Designing a nanobody against a halobacterial quinol monooxygenase

The site on this quinol monooxygenase from Halobacteria posed a problem of mixed chemistry. Along a helical stretch, the loop after it and a neighbouring strand, acidic side chains lay among phenylalanines, leucines and prolines. Covering nonpolar groups releases ordered water, but covering a carboxylate is costly unless something replaces the water it loses. A binder had to accommodate both within a small area.

Target sequence: MWPELSKIVLHASFPIDPDRRDEALELVDDLVEQSQAEDGMIEYRATTDVQDSNVIRFFEQYEDAEAFESHTETAHFQEFEAALPDLLAGEPEVIRFDIDSATELEL

Starting nanobody: QVQLQESGGGLVQAGGSLRLSCTVSGRTYGNYALGWFRQAAGKGREFVAAMNWEDGSTYHTDSVKGRFTISKDSAKNTMYLQMNSLKPEDTAVYYCAHMFFGFIRRSPEPYGNWGQGTQVTVSS

Here is the predicted structure of the unmutated complex.
């Protein structure tokens, strides 16, 4: 019954200082790589916004709340946490969804 | 960049009180946590207390619970540490620290911005 238990989805956006964009992208690339190797990580992806290349967007999906909590305690997340305030140029948005299930649709 | 300035340290006799201040300036985005750490001579930085800035929730380490109270004045962008019933073992440099996301972390690593510190000396 695992797919029908609580899953955690996060959508986040971080407006980045254009002068620090290359630094931010390098940090995020490492964060994504290490996060994808975590137990309980279903999806961890960062993209830039088509309408504003200085906005980095995260799409994250975890098996459960324990997996999300473990992610926030990793060294790679805490490194991102420490660097982020100096990289931002605007208000971030972070939304957590607690969902009952996730199903890949066949097209 | 986030900037932090502590004040209020000094010399006080055991049993006395001090109030430390930490003023936050510069660009701040999103929610954050502010923490108090202290460093006694020859030791690492020890967590004292912290607060989630947005919702005001707080945590104090056991050794200061009941004696130290963390609070804020949002209009002045200032966090306070009221230290009562001070003991010689409270002698340390006290640092204010800033961390993104508002999580209250007890280790120093996720805190990316720090003040210069203010000395508190408690004599017998």
């Amino acid at each position: 019954m695992w797919p029908e238990l609580s899953k955690i989805v996060l959508h986040a956006s971080f407006p980045i200082d254009p002068d620090r964009r290359d630094e931010a992208l390098e940090l995020v690339d490492d964060l994504v790589e290490q996060s994808q190797a975590e137990d309980g990580m279903i999806e961890y992806r960062a993209t830039t916004d088509v309408q504003d290349s200085n906005v980095i967007r995260f799409f994250e999906q975890y098996e459960d709340a324990e997996a999300f909590e473990s992610h926030t305690e990793t060294a790679h997340f805490q490194e991102f946490e420490a660097a982020l305030p100096d990289l931002l140029a605007g208000e971030p948005e972070v939304i957590r969804f607690d969902i009952d299930s996730a199903t890949e649709l066949e097209l | 960049q986030v900037q932090l300035q502590e004040s209020g340290g000094g010399l006080v006799q055991a049993g006395g009180s001090l109030r430390l201040s930490c003023t936050v300036s510069g660009r701040t985005y999103g929610n954050y946590a502010l923490g108090w750490f202290r460093q006694a001579a020859g030791k690492g930085r020890e967590f004292v207390a912290a607060m989630n800035w947005e919702d005001g929730s707080t945590y104090h380490t056991d050794s200061v619970k009941g004696r130290f109270t963390i609070s804020k004045d949002s209009a002045k962008n200032t966090m306070y540490l009221q230290m009562n019933s001070l003991k010689p073992e409270d002698t340390a440099v006290y640092y204010c620290a800033h961390m993104f996301f508002g999580f209250i972390r007890r280790s120093p690593e996720p805190y990316g911005n720090w003040g210069q510190g203010t000395q508190v000396t408690v004599s017998s």

The structures and binding effects described here all came from a prediction model, so they are plausible estimates and not measurements. Residues are numbered sequentially along each chain, without an antibody numbering scheme. Each variant carried one replacement and was compared with the working design, the best one up to that point.

1. The replacement M99N put a small amide in place of a methionine in the nanobody's CDR3. The starting design could not be placed reliably on the target, so M99 had no contacts to assign. The variant was predicted to stabilize the complex greatly and became the working design. A defined binding mode emerged, with N99 hydrogen bonded to the target's E81. Methionine has no side-chain donor to offer a carboxylate, and supplying one probably helped settle the loop against this acidic helix.

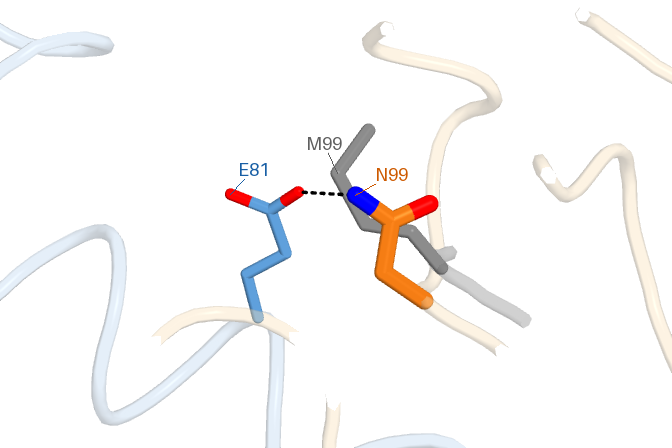
M99N beside the target's E81, with the old side chain in gray, the new one in orange and target residues in blue. Here and below, any dashes link polar atoms that lie close in one sampled model; a bond that most other predictions lack is treated as absent in the text.

2. S107T added a methyl group to a CDR3 serine that only grazed the target's Q78. Predicted stability was essentially unchanged, and the serine stayed. T107 had no persistent contact with the target, while the nanobody's Y29 picked up one with the target's P92. Position 107 seemed too peripheral for this small difference to matter.

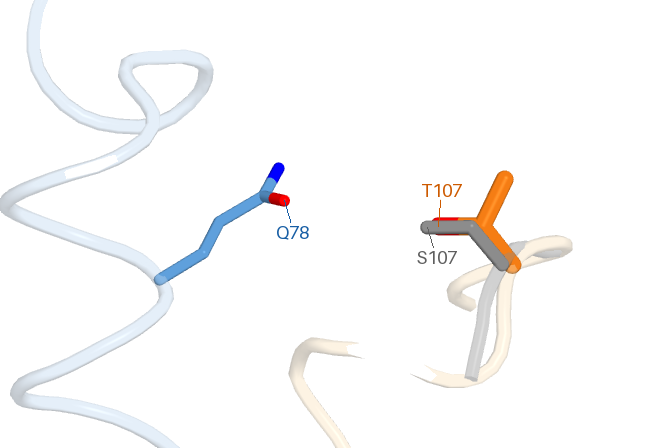
S107T with the target's Q78.

3. F101M exchanged a CDR3 ring for a flexible chain. F101 had nestled among the target's F14, F77, F80 and L84 and lay against E81. The replacement was predicted to destabilize the complex and was dropped. M101 reached only F77 and E81, and although the nanobody's F100 now touched the target's F14, that did not make up the loss. Methionine is hydrophobic, but it apparently could not fill this largely aromatic pocket as a broad, rigid ring did.

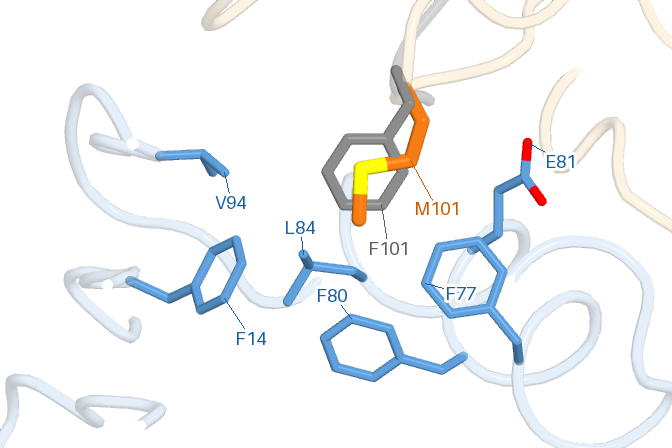
F101M among the target's F14, F77, F80, E81, L84 and V94.

4. In CDR1, G30T gave a side chain to a glycine whose backbone was hydrogen bonded to the target's E91. The model predicted no appreciable effect on stability, and G30 remained. T30 made no lasting contact, and the nanobody's H98 also came away from the target's P85. Both interactions therefore looked dispensable, as might be expected of a hydrogen bond that water could readily take over.

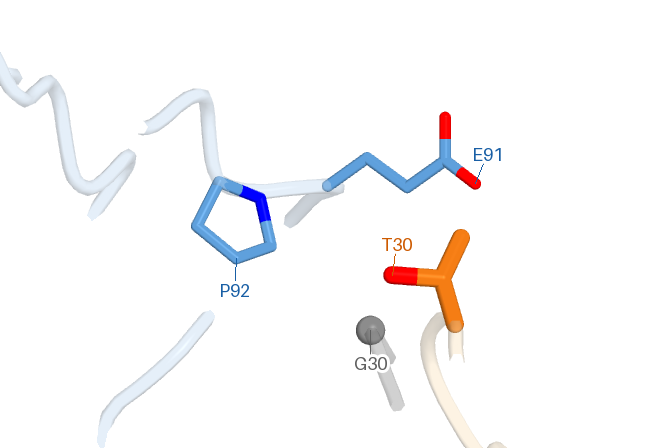
G30T near the target's E91 and P92.

5. P110F put a large aromatic group in place of a CDR3 proline that rested against the target's Q78. A less stable complex was predicted, so the proline was kept. F110 actually touched more of the target, spanning Q78, E81 and A82, but the nanobody shifted. Its F101 reached the target's V94, while its Y29 lost L88, A89 and G90 in the target's loop. The added bulk, or the loss of proline's backbone constraint, probably bought local contact at the expense of the fit elsewhere.

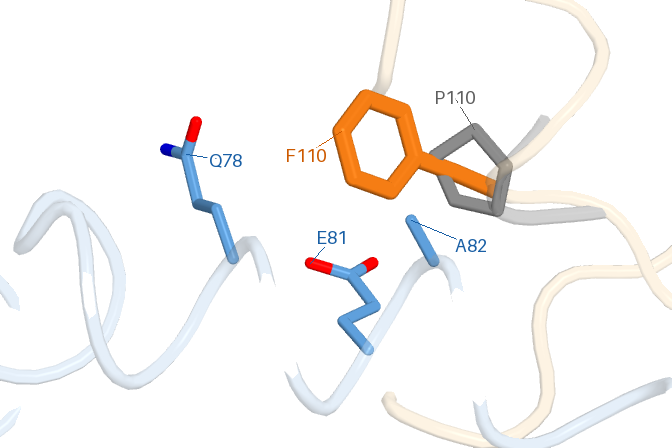
P110F with the target's Q78, E81 and A82, the old binder superimposed on the new pose.

6. F100Y added a hydroxyl to a CDR3 ring that lay across the target's E81, L84, P85, L88 and P92. This was predicted to destabilize the complex and was not carried forward. The nanobody moved, Y100 retained only L88 and P92, and the nanobody's Y29 lost its hold on the target's L88, A89 and G90. A closely fitted patch of leucines and prolines probably offered the hydroxyl neither room nor a good hydrogen-bonding partner.

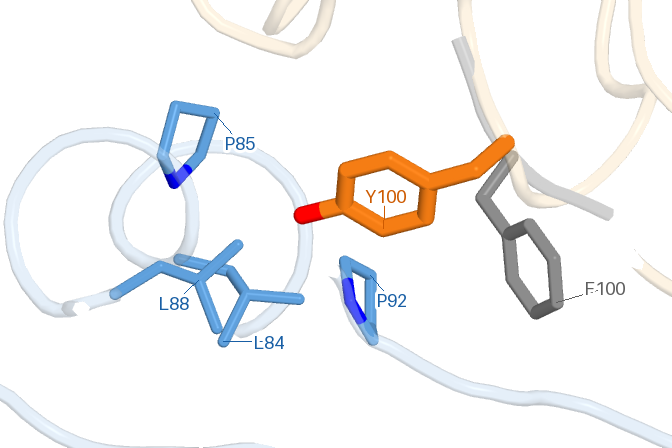
F100Y with the target's L84, P85, L88 and P92, the old binder superimposed on the new pose.

7. F103Y made the same chemical change farther along CDR3, where the ring leaned on the target's T72 and F77. The variant was predicted to stabilize the complex and became the working design. Y103 kept the same partners, with no new hydrogen bond evident. Elsewhere, the nanobody's Y29 traded the target's A89 for P92, and its H98 left the target's P85. These contacts did not clearly explain the gain. Possibly this position was more open to solvent than position 100, so that the hydroxyl could stay hydrated while the ring remained in place.

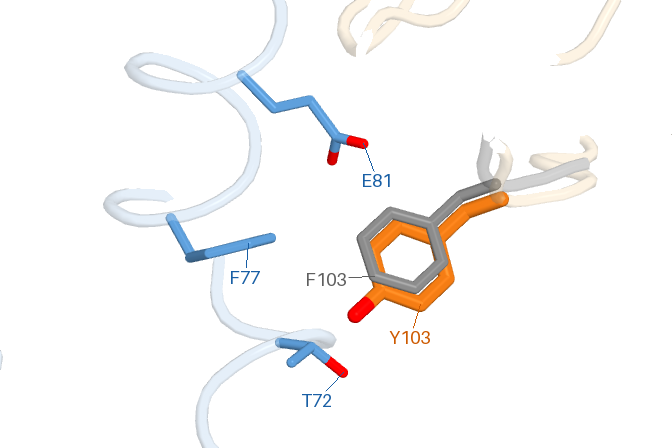
F103Y beside the target's T72, F77 and E81.

8. Y103M removed that ring from its place against the target's T72 and F77. The prediction was a loss of stability, and the tyrosine stayed. M103 still touched both residues. The nanobody's Y29 went back from P92 to A89, its H98 regained P85, and its R27 formed a salt bridge with the target's D17. The contacts alone did not account for the decline, though a flat, rigid ring may have suited F77 better than a mobile thioether.

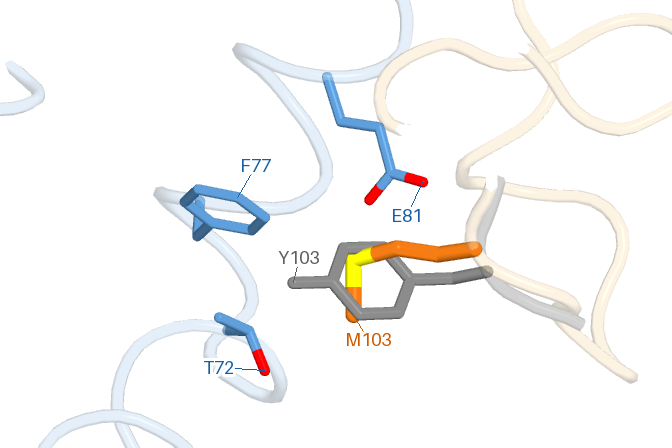
Y103M beside the target's T72, F77 and E81.

9. R105S shortened a CDR3 arginine that formed salt bridges with the target's E73 and E81, donated a hydrogen bond to the backbone of T72 and lay along Q78. The variant was predicted to destabilize the complex severely and was discarded. The model could no longer position the nanobody with any certainty. Serine had neither the reach nor the charge to link the two glutamates, which suggested that the arginine anchored the whole arrangement.

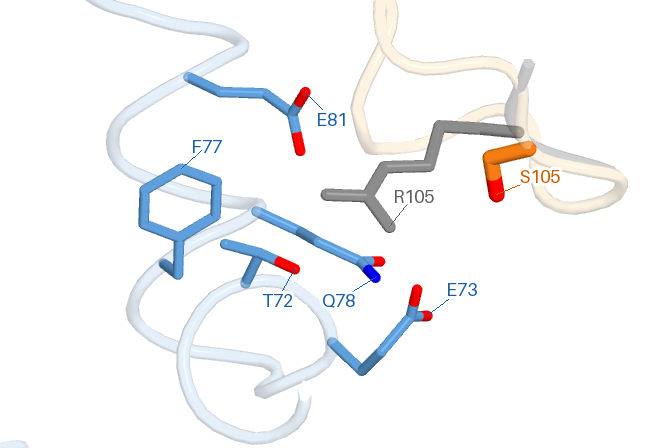
R105S with the target's T72, E73, F77, Q78 and E81, the variant superimposed on the earlier design's pose.

10. F101R brought a positive charge to the position held between the target's F14, F77, F80, E81 and L84. Predicted stability fell sharply, and F101 was retained. No dependable binding mode remained. Although E81 was close by, the pocket was mainly nonpolar, and burying a guanidinium group there would probably have cost more than any charge pairing could repay.

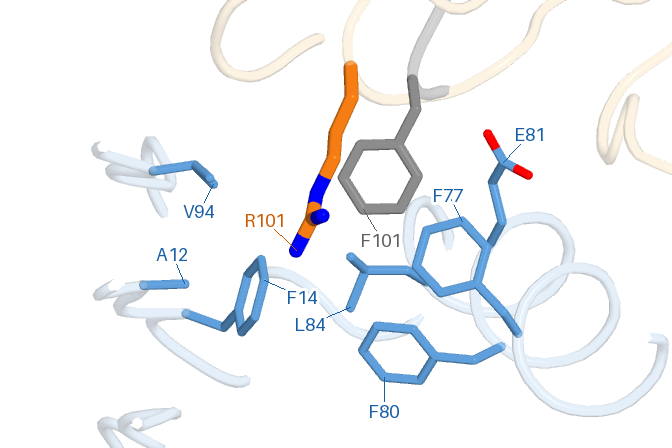
F101R among the target's A12, F14, F77, F80, E81, L84 and V94.

11. R105V put a small, branched hydrocarbon where the arginine had engaged the target's T72, E73, Q78 and E81. The complex was predicted to be far less stable, so the working design stood. The nanobody's placement again became uncertain. Valine could offer some nonpolar surface, but nothing to the carboxylates or the backbone carbonyl, which were presumably what made this position important.

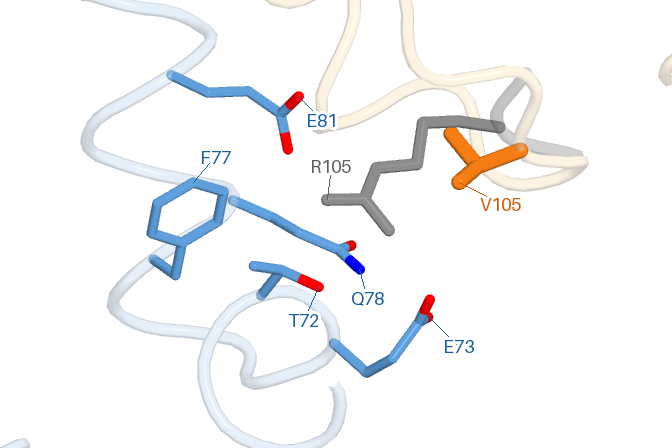
R105V with the target's T72, E73, F77, Q78 and E81, the variant superimposed on the earlier design's pose.

12. F101L substituted an aliphatic side chain for the ring that contacted the target's F14, F77, F80, E81 and L84. Strong destabilization was predicted, and the replacement was dropped. L101 kept F77, E81 and L84 but missed F14 and F80, and the nanobody's Q1 and N113 both lost contact with the target's D86. Like methionine, leucine seemed to leave part of the pocket unfilled. Why it fared so much worse was not clear from the contacts in the pocket.

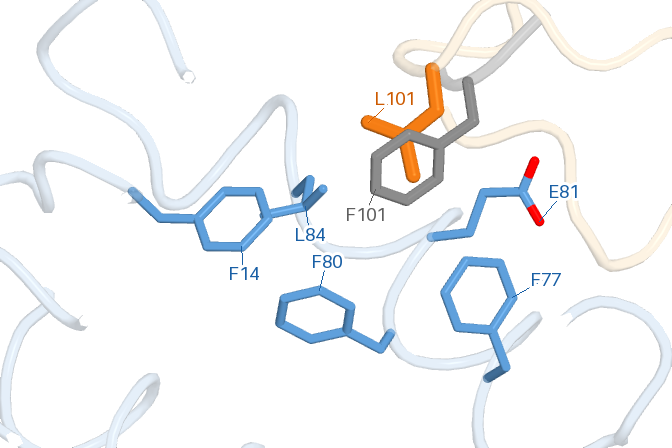
F101L among the target's F14, F77, F80, E81 and L84.

13. R105N offered a neutral amide in place of the arginine that paired with the target's E73 and E81 and touched T72 and Q78. This was predicted to destabilize the complex heavily, and R105 stayed. The model found no convincing arrangement for the two proteins. Asparagine had served beside E81 at position 99, but here a short, uncharged donor evidently could not span the arginine's partners.

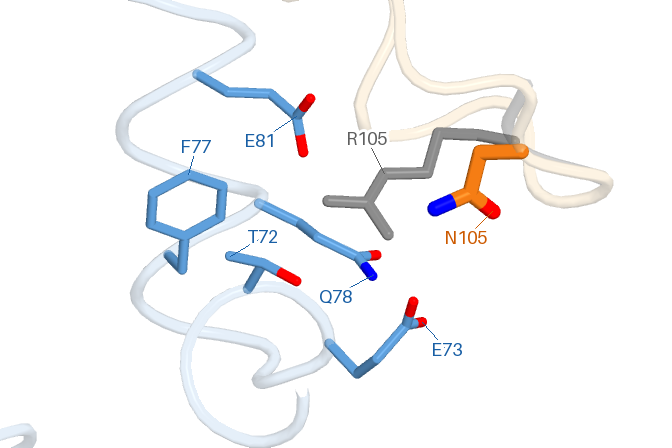
R105N with the target's T72, E73, F77, Q78 and E81, the variant superimposed on the earlier design's pose.

14. F101I placed a beta-branched side chain in the pocket formed by the target's F14, F77, F80, E81 and L84. A large loss of stability was predicted, and the variant was set aside. It had no well-defined position on the target. Isoleucine carries its bulk near the backbone and reaches less far than phenylalanine. Taken with methionine and leucine, it suggested that the pocket needed the size and shape of the ring as well as hydrophobicity.

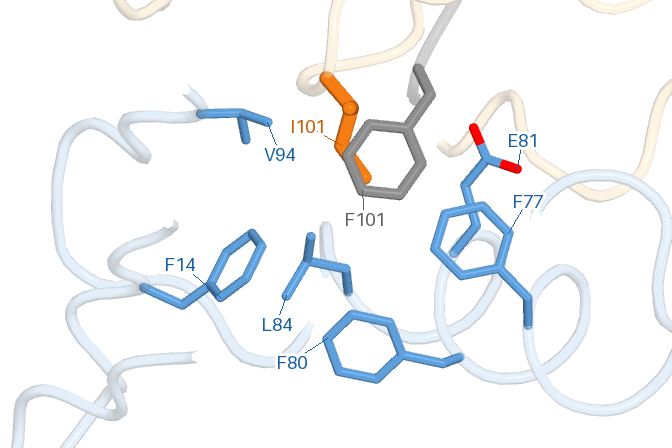
F101I among the target's F14, F77, F80, E81, L84 and V94.

15. N113K lengthened and charged a residue at the end of CDR3 that was hydrogen bonded to the target's D86. It was predicted to stabilize the complex, and this variant became the working design. K113 formed a salt bridge with D86 and also lay against the target's P85. Lysine probably suited the spot because its amino group complemented the aspartate while its methylene chain covered the neighbouring proline.

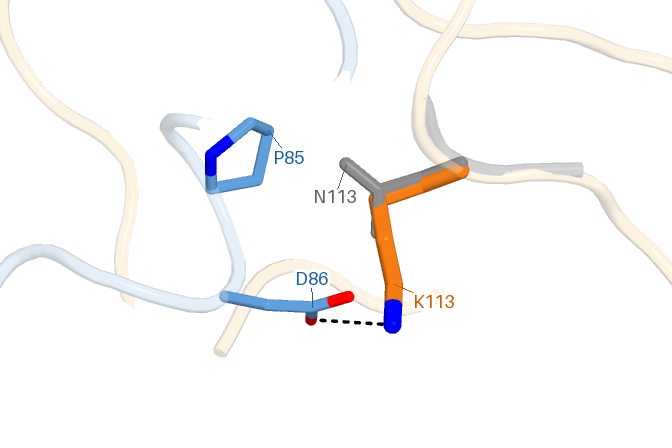
N113K with the target's P85 and D86.

16. R105S was made again, now with K113 present, removing the arginine's interactions with the target's T72, E73, Q78 and E81. The complex was once more predicted to be severely destabilized, and the arginine was kept. No reliable binding mode survived. The salt bridge to D86 apparently could not substitute for the network at the other end of the helical stretch.

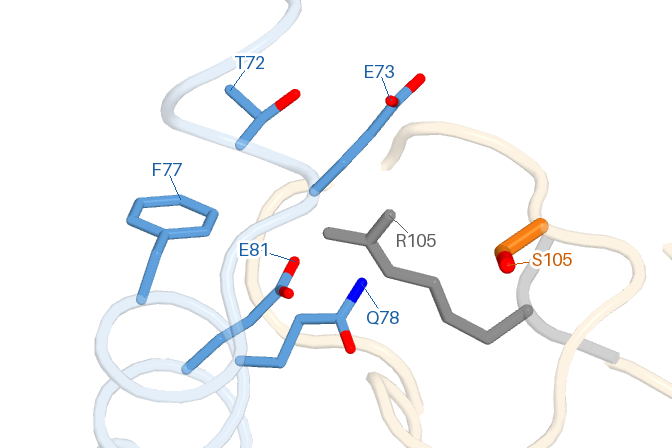
R105S with the target's T72, E73, F77, Q78 and E81.

The best design overall carried M99N, F103Y and N113K. It was predicted to form a far more stable complex than the starting nanobody, and its interface was modelled with confidence.

Final nanobody: QVQLQESGGGLVQAGGSLRLSCTVSGRTYGNYALGWFRQAAGKGREFVAAMNWEDGSTYHTDSVKGRFTISKDSAKNTMYLQMNSLKPEDTAVYYCAHNFFGYIRRSPEPYGKWGQGTQVTVSS

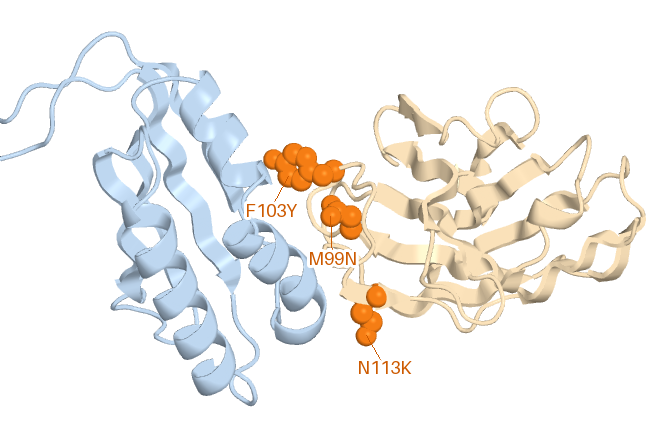
The whole final complex, with the target in pale blue, the nanobody in pale orange and the side chains that differ from the start as orange spheres.

Against this target, the predictions favored a CDR3 that combined aromatic rings with well-placed donors and positive charges. The nanobody's F101 filled the pocket of the target's F14, F77, F80 and L84, and its F100 covered L84, P85, L88 and P92. Position 103, against the target's T72 and F77, did best as tyrosine. For the acidic residues, the preferred nanobody partners were R105 between E73 and E81, N99 hydrogen bonded to E81, and K113 paired with D86. The compact P110 sat against the target's Q78 and E81, while Y29 of CDR1 lay along the target's loop at L88 and G90 to P92, although Y29 itself was never varied.

The predictions argued against non-aromatic side chains at nanobody position 101, short uncharged ones at 105, a hydroxyl on the ring at 100, methionine at 103 and a bulky ring at 110. Threonine at 30 or 107 made little difference. Extra contacts did not in themselves improve predicted stability, and the favored side chains were those that matched the local shape and charge without disturbing the rest of the interface.